# A minibinder for a bacterial HEAT repeat protein

The starting design was a 70-residue minibinder that laid its first helix across a largely helical face of the target, a bacterial HEAT repeat domain-containing protein. All structures were computed, and whether a mutation strengthened, weakened or preserved binding was calculated rather than measured.

Target sequence: MTSNGFGNLNDWGVVLEKLDLLTQGGALDQWQEQLIRLLRFDQNWRLREAAIESLAFVKNPDLDLAREILLLIKRNDLYYDVRILAADAIEQLILKIIDNRQFDLDILQSFVREIIVEMEALLASPEPPKFHHALQNSVAGIRQAINRG

Starting binder sequence: MPLSPKDREFIERFQRRIAVDRALRALGITDGEDSPEDRARAAAEGVTDEEFRRYNRALDRAVLAWADAQ

Computed backbone of the complex, before any changes:
């Protein structure tokens, strides 16, 4: 039942329905590896966007999930709308990671510093204003959260 | 932890995505041509023109292919 993952990702309507059920049931924390598979599925942008949006339902995100979102932000072969959505999402994931206090402080600070360095490297290059703004806002929110914590 | 305003926005986007997808699939509207008939049928179910365009691949290609420069 829950062991099959999302099944055939080419059947995207069925995948979306299963994802919706998981968000309703509060089970999405247990499916983060499968969410990463949706994030990596290049054949259907709707599934990638739905997976990014569904991250709001992940209460205890792993560091691997946030790192996968960073990879989407950095992919220059994706539409900027997707990269902007990912930049907004990674802020929320990192805020939850900080507030959940599941990791040693040194590990968390090193991880957050790594994320910030990578995002600031993008800010140093010419990027469209909306993407630049999304990156700036996300970095600022992450810096505020880590400095409070 | 209370939901942040951004998480609430993402939840609303997700729930709306599911609702629009269901409505369009129930009407038999799939990726492809933008037809005035399909647009009118979608509108009767409460799908906005913007939402219809976003989910119709033929319409969304130009918008999605461009980085927003505004």
């Amino acid at each position: 039942m829950t062991s099959n993952g999302f099944g055939n990702l080419n059947d995207w309507g069925v995948v979306l329905e299963k994802l919706d059920l998981l968000t309703q049931g509060g089970a999405l924390d247990q499916w983060q590896e499968q969410l990463i598979r949706l994030l990596r599925f290049d054949q259907n942008w709707r599934l990638r966007e739905a997976a990014i949006e569904s991250l709001a339902f992940v209460k205890n995100p792993d560091l691997d999930l946030a790192r996968e979102i960073l990879l989407l932000i950095k992919r220059n072969d994706l539409y900027y709308d997707v990269r902007i959505l990912a930049a907004d999402a990674i802020e929320q994931l990192i805020l939850k990671i900080i507030d959940n206090r599941q990791f040693d402080l040194d590990i968390l600070q090193s991880f957050v510093r790594e994320i910030i360095v990578e995002m600031e490297a993008l800010l140093a290059s010419p990027e469209p204003p909306k993407f630049h703004h999304a990156l700036q806002n996300s970095v600022a929110g992450i810096r505020q959260a880590i400095n409070r914590g | 932890m209370p939901l942040s305003p951004k998480d609430r926005e993402f939840i609303e986007r997700f729930q709306r995505r599911i609702a629009v997808d269901r409505a369009l699939r129930a009407l038999g509207i799939t990726d492809g041509e933008d037809s005035p008939e399909d647009r009118a049928r979608a509108a009767a179910e409460g799908v906005t023109d913007e939402e219809f365009r976003r989910y119709n691949r033929a319409l969304d290609r130009a918008v999605l292919a461009w980085a927003d420069a505004q």

Along that helix, the binder's F10, I11, F14 and I18 supplied nonpolar packing, while its R13, R17, R22 and R25 formed salt bridges with acidic target residues. Each trial mutated the incumbent, the best design so far, and was compared with it.

## Trial 1: I18E

The likely result of I18E was a large loss in predicted affinity. In the binder's first helix, I18 had packed against the target's L16 and D20. The variant could not be placed with confidence, so its contacts were unknown. Glutamate plausibly gave up nonpolar packing while bringing a negative charge close to an aspartate. The starting design remained the incumbent.

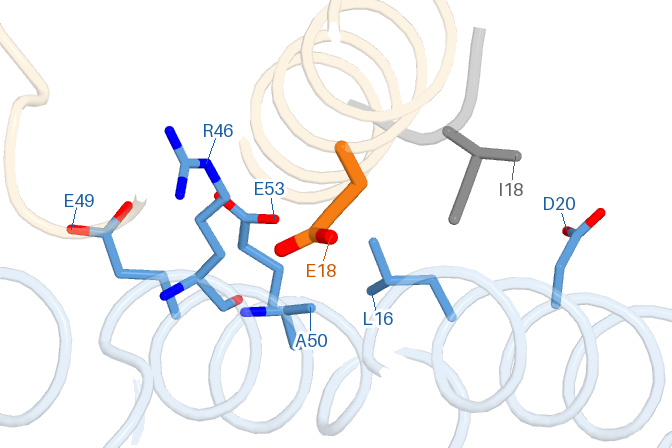
I18E overlaid on the earlier pose near target L16 and D20, with the old side chain gray, the new one orange and target residues blue. The close-ups each come from a single predicted structure, whose polar contacts are dashed; some don't hold up in repeat predictions, and the text doesn't count them.

## Trial 2: R22E

Under R22E, computed affinity fell steeply. One turn farther along the helix, the binder's R22 had formed salt bridges with the target's E17 and D20. No reliable pose emerged, but reversing the charge probably turned attraction to this acidic patch into repulsion. The mutation was discarded.

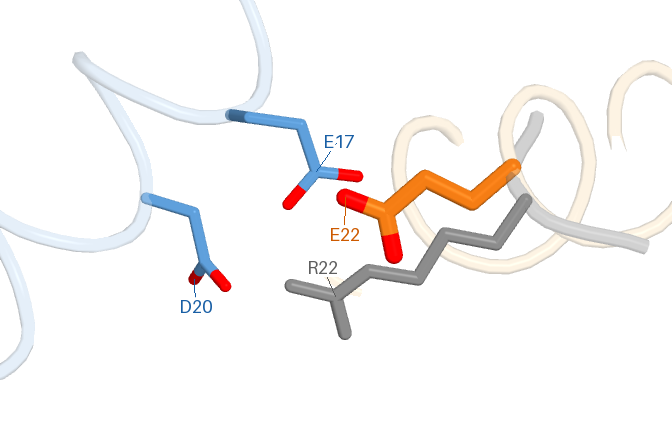
R22E overlaid on the earlier pose, with target E17 and D20.

## Trial 3: I11R

I11R made the binder a stronger predicted partner than the incumbent. The isoleucine, also in the first helix, had packed against the target's A56 and F57. In a shifted pose, arginine kept that packing and added a hydrogen bond to the backbone of A56. Its long carbon chain can serve as a nonpolar surface while its tip donates hydrogen bonds, which may explain the gain. This variant became the incumbent.

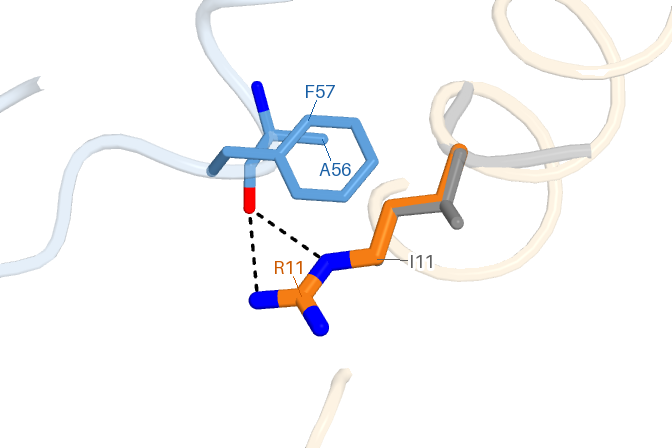
I11R beside target A56 and F57.

## Trial 4: D21L

D21L seemed to leave predicted affinity intact. The binder's D21 had packed against the target's W12 and L16, close to the like charge of target E17. Leucine removed that charge but retained only the L16 contact, and the backbone hydrogen bond between binder Y55 and target R46 disappeared. Gains and losses may have cancelled, and the incumbent stood.

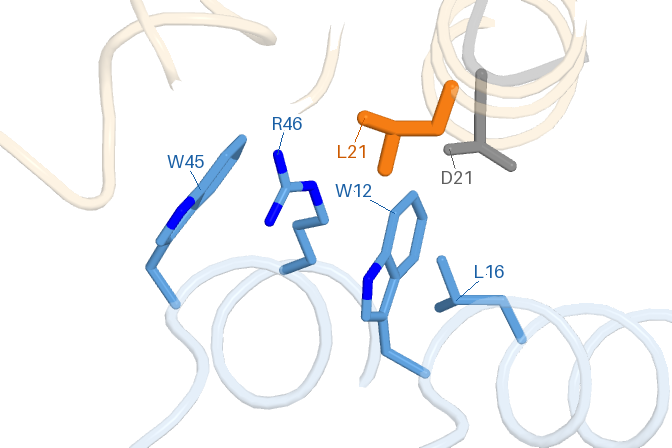
D21L with target W12, L16, W45 and R46.

## Trial 5: R11E, R13Q and R25H

For R11E, R13Q and R25H together, the prediction was a severe loss in affinity. The binder's R11 had engaged target A56 and F57, while its R13 and R25 had paired with target E53 and E17, respectively. The model settled on no dependable pose. Stripping positive charge from a helix facing an acidic surface was a plausible cause, though no single mutation could be blamed. None was kept.

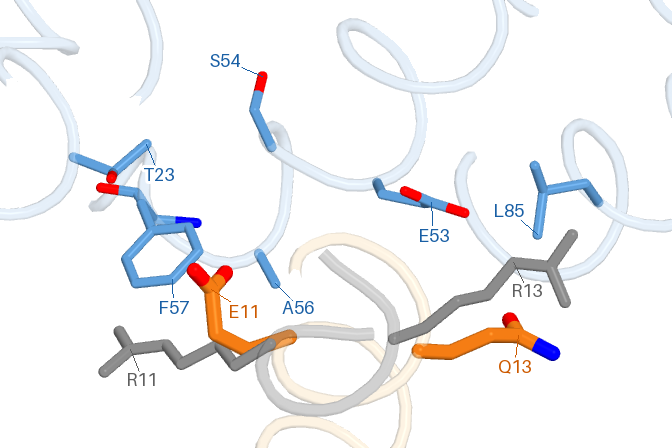
R13Q and R11E overlaid on the earlier pose, near target E53, A56 and F57.

## Trial 6: F10R, R25K and R54Q

With F10R, R25K and R54Q, modelled affinity dropped sharply. The binder's F10 had packed among target I52, E53, L85, D88 and A89, whereas arginine lay against A56 and Q92 in a shifted pose. Lysine at binder position 25 touched target W12 and G13 but lacked the salt bridge to E17. In the binder's third helix, Q54 made no lasting contact where R54 had paired with target E49 and D81.

Binder K6 also lost its salt bridge to target D88. New contacts, including one between binder D21 and target R46, apparently fell short of compensating. The incumbent was unchanged.

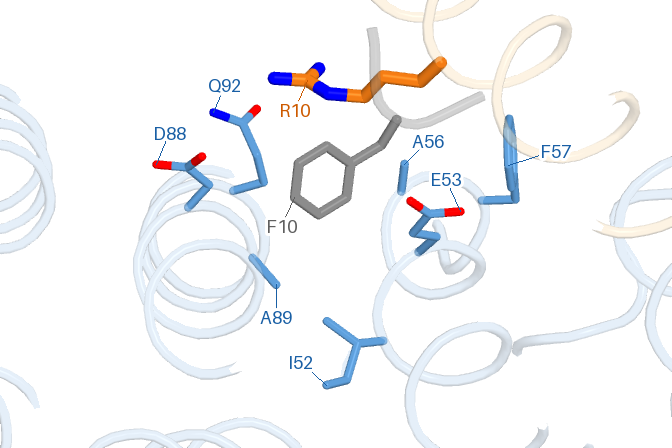
F10R among target I52, E53, A56, D88 and Q92.

## Trial 7: F10Q, R17M and R25M

F10Q, R17M and R25M rendered the binder far weaker than the incumbent in the prediction. They removed the aromatic ring at position 10 and the charges through which binder R17 had engaged target E49 and E53, and binder R25 had engaged target E17. The variant's position was too uncertain to reveal new contacts. Methionine is long but cannot form a salt bridge, so lost charge pairing may have contributed. The set was rejected.

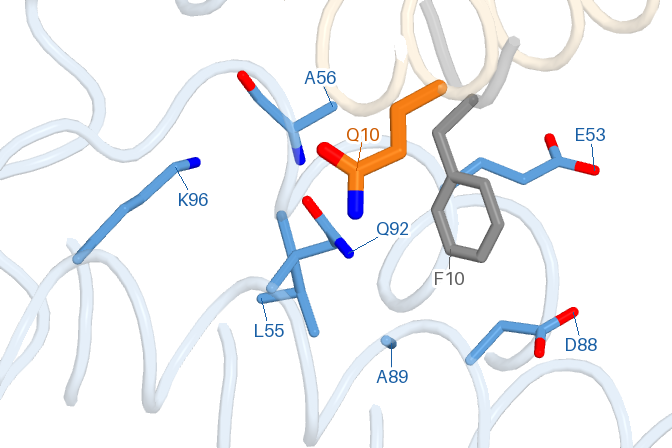
F10Q overlaid on the earlier pose, near target E53, D88, A89 and Q92.

## Trial 8: R17V

R17V appeared to diminish computed affinity greatly. From the middle of the first helix, the arginine had packed against target E49 and A50 and formed salt bridges with E49 and E53. Short, uncharged valine only grazed these residues, and the pose shifted. Although binder D21 gained a salt bridge to target R46, this single mutation suggested that position 17 needed reach and positive charge. R17 was retained.

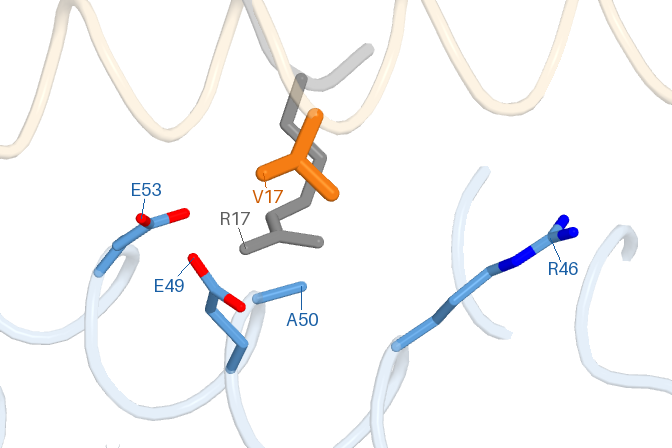
R17V with target R46, E49, A50 and E53.

## Trial 9: Y55F

Y55F probably made no real difference to predicted affinity. In the binder's third helix, Y55 had made a backbone hydrogen bond with target R46, which survived removal of the tyrosine hydroxyl. Phenylalanine added packing against target W12, and binder W66 reached target Y80 and P128. These extra contacts brought no evident benefit, so the incumbent stayed.

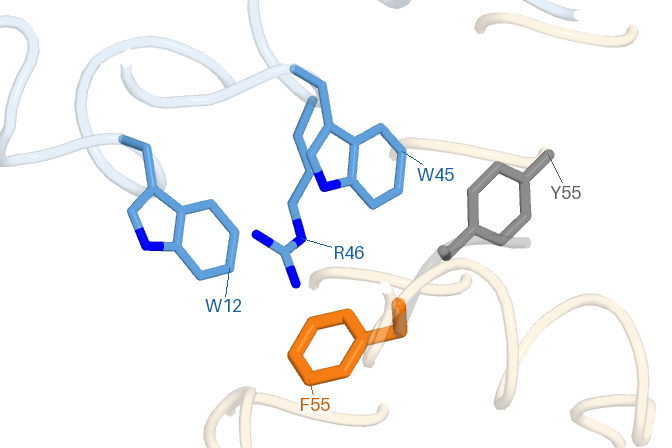
Y55F beside target W12, W45 and R46.

## Trial 10: D7Q, F10R and Q15R

Under D7Q, F10R and Q15R, predicted affinity rose. All lay in the binder's first helix, and the pose shifted. D7 had packed against target A56 and Q92 and paired with K96, whereas Q7 had no stable contact. R10 exchanged the phenylalanine's packing site for salt bridges to target D88 and E91 and packing against Q92. Binder Q15 had scarcely reached target F57, but R15 packed against it, hydrogen-bonded to T23 and formed a salt bridge with D20.

The new charge pairs may have outweighed the losses, which included binder S4's hydrogen bond to target Q92. Credit belonged to the combination: F10R had also appeared in trial 6, with different companions and without these salt bridges. This variant, still carrying I11R, became the incumbent.

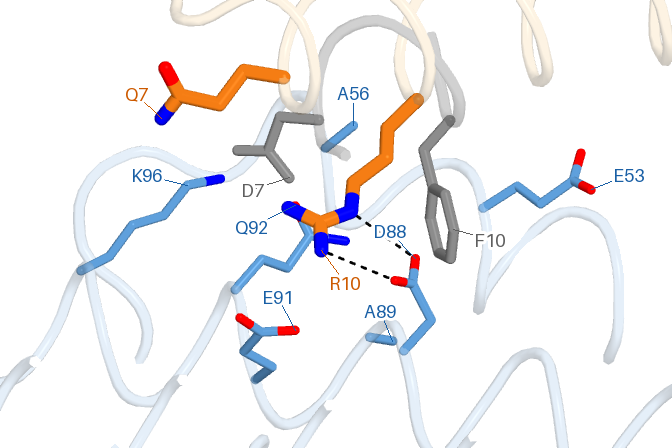
F10R and D7Q with target A56, D88, E91, Q92 and K96.

## Trial 11: R15K, D21L and R25A

The combination of R15K, D21L and R25A left the binder a weaker predicted partner than the incumbent. Binder K15 sustained none of arginine's contacts with target D20, T23 and F57. Binder L21 packed against target W12, L16 and R46, but could not keep the salt bridge that D21 now made with R46. Binder A25 touched target W12 and lost G13 and E17.

The pose moved, also separating binder R10 from target E91. The decline may have reflected these accumulated polar losses, and the mutations were dropped.

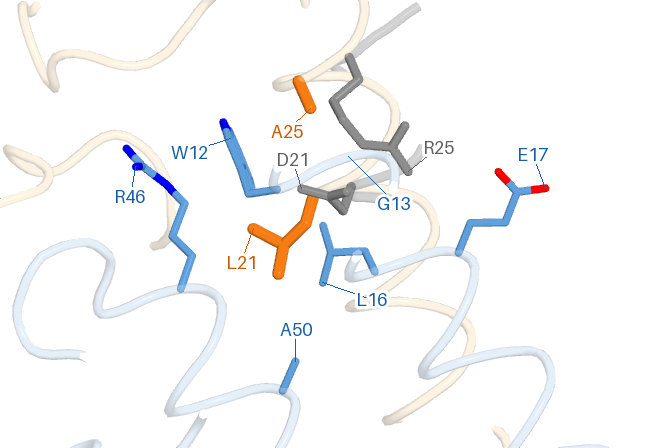
D21L and R25A near target W12, G13, L16, E17 and R46.

## Trial 12: R25M

R25M alone seemed to reduce modelled affinity drastically. Methionine preserved the binder's packing against target W12 and G13 but lost the salt bridge to E17. Binder F14, I18 and D21 also lost packing against target A50, L16 and W12, respectively. Arginine may therefore have helped seat this stretch of helix, although the contacts did not explain why the alanine-containing variant in trial 11 had suffered less. R25 stayed.

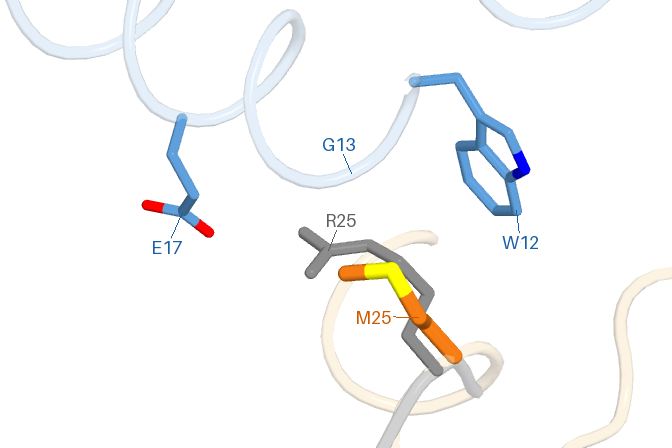
R25M beside target W12, G13 and E17.

## Trial 13: R10K, R25K and R54H

The computed verdict on R10K, R25K and R54H was a large loss in affinity. In a shifted pose, binder K10 merely brushed target A56 and F57, having left D88, E91 and Q92. Binder K25 kept target W12 but lost G13 and E17. Binder H54 lay loosely near target W45 and D81, without arginine's salt bridge to E49.

Lysine preserves charge, but it is shorter than arginine and lacks its broad hydrogen-bonding head. That difference may have mattered, though the effects could not be separated. The incumbent held.

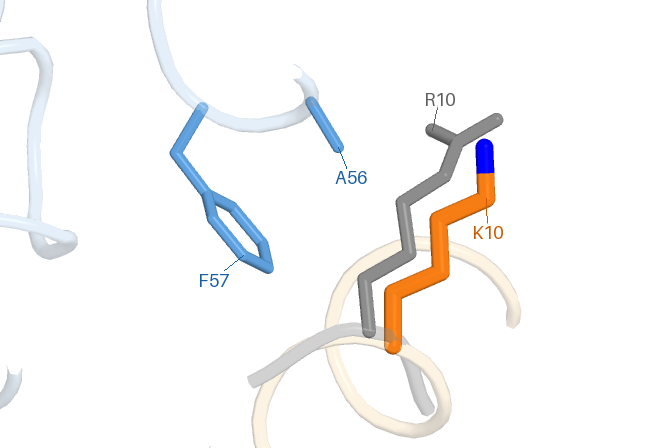
R10K with target A56 and F57, the earlier binder overlaid on the new pose.

## Trial 14: R11A, D21L and R61E

Under R11A, D21L and R61E, predicted affinity stayed about level. Binder A11 kept target F57 but lost A56. Binder L21 packed against target L16 and R46, giving up W12 and the R46 salt bridge. The salt bridge from binder R25 to target E17 also disappeared, so that pairing was not indispensable in every setting.

In a binder loop, R61 had made only glancing contact with target D42 and Y79. Glutamate packed against D42, W45 and Y79, hydrogen-bonded to the W45 backbone and paired with target R48, despite the nearby like charge of D42. These gains may have offset the losses along the helix. The mutations were not carried forward.

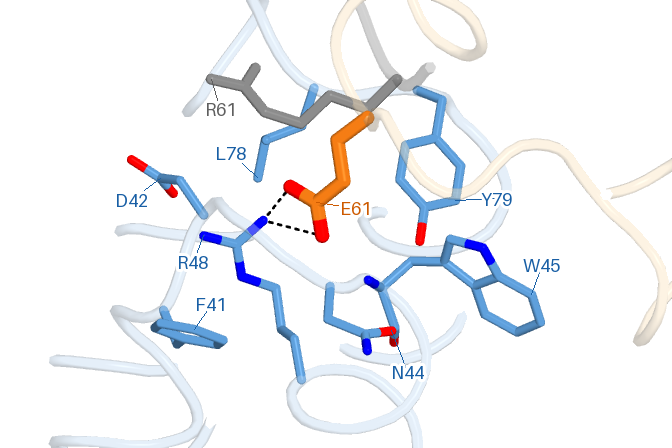
R61E among target D42, W45, R48 and Y79.

## Trial 15: R11N, R17Q and R25Y

R11N, R17Q and R25Y made the binder much less potent than the incumbent in the calculation. Binder N11 retained target F57 but not A56. Binder Q17 packed against target R46 instead of engaging E49, A50 and E53. Binder Y25 kept target W12 and G13, with a hydrogen bond to target D11 replacing the E17 salt bridge. As the single mutations at positions 17 and 25 had suggested, neutral side chains seemed poor substitutes there. The set was discarded.

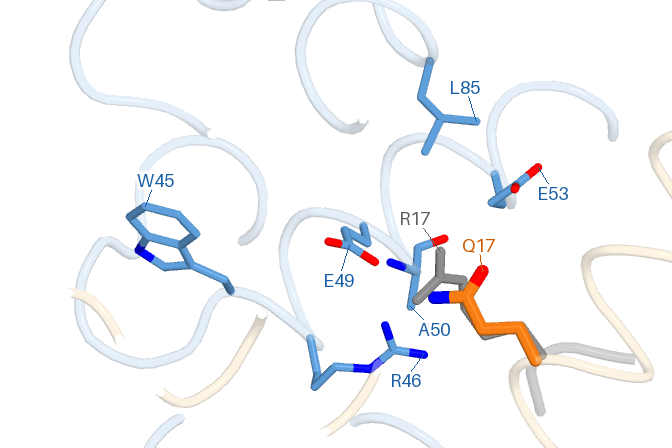
R17Q with target R46, E49, A50 and E53.

## Trial 16: R11H, R17K and A58Y

R11H, R17K and A58Y appeared to diminish predicted affinity. Binder H11 reproduced arginine's contacts with target A56 and F57. Binder K17 kept its packing and the salt bridge to target E49 but lost the one to E53, which binder R13 picked up. In a binder loop, Y58 had no persistent contact where alanine had made a backbone hydrogen bond with target W45.

Retaining charge at position 17 may have made this decline milder than those with neutral replacements, but the mutation was not tested alone. The incumbent remained.

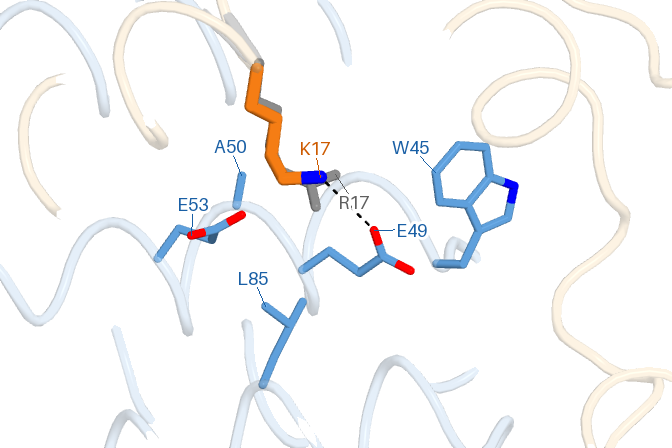
R17K with target E49, A50 and E53.

## The resulting design

The best design came from trial 10 and carried D7Q, F10R, I11R and Q15R. Its predicted binding was far better than that of the start, and its interface was modelled with confidence.

Final binder sequence: MPLSPKQRERRERFRRRIAVDRALRALGITDGEDSPEDRARAAAEGVTDEEFRRYNRALDRAVLAWADAQ

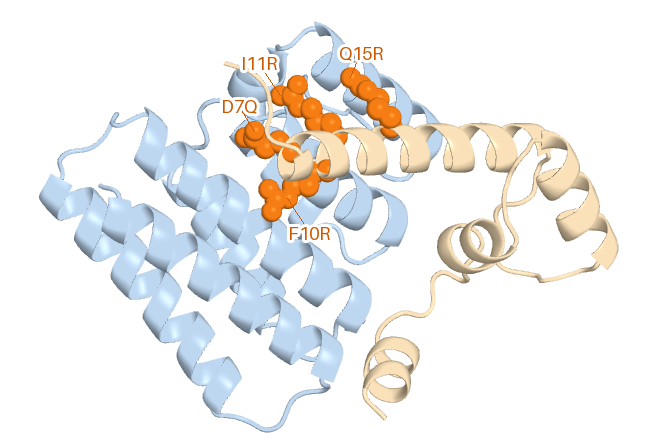
The whole complex, with the target pale blue, the binder pale orange and side chains differing from the start shown as orange spheres.

## What this target wants from a binder

The predictions favored a helix presenting arginines to the target's acidic residues. Single mutations gave the clearest support for binder R17 facing target E49 and E53, R22 facing E17 and D20, and R25 lying against W12, G13 and E17. Arginine at position 11 improved on isoleucine beside target A56 and F57, though alanine was tolerated in one combination. Binder R10, facing target D88 and E91, and R15, facing D20, T23 and F57, were favored only as part of a set with D7Q.

Between these charges, the models favored nonpolar packing by binder I18 against target L16 and D20. Binder F14 packed broadly between target helices, touching L19, A50 and F57 among others, but was never mutated. Beyond the first helix, binder R54 and R57 paired with target E49, and the loop at positions 57 to 59 met target N44 and W45, though these roles were not isolated. Binder positions 21 and 55 tolerated leucine and phenylalanine, respectively, without predicted gain.

The predictions argued against acidic side chains at binder positions 18 and 22 and neutral ones at 17 and 25. They also cautioned against treating lysine as equivalent to arginine: every variant with that exchange had lower predicted affinity, although each carried other mutations too.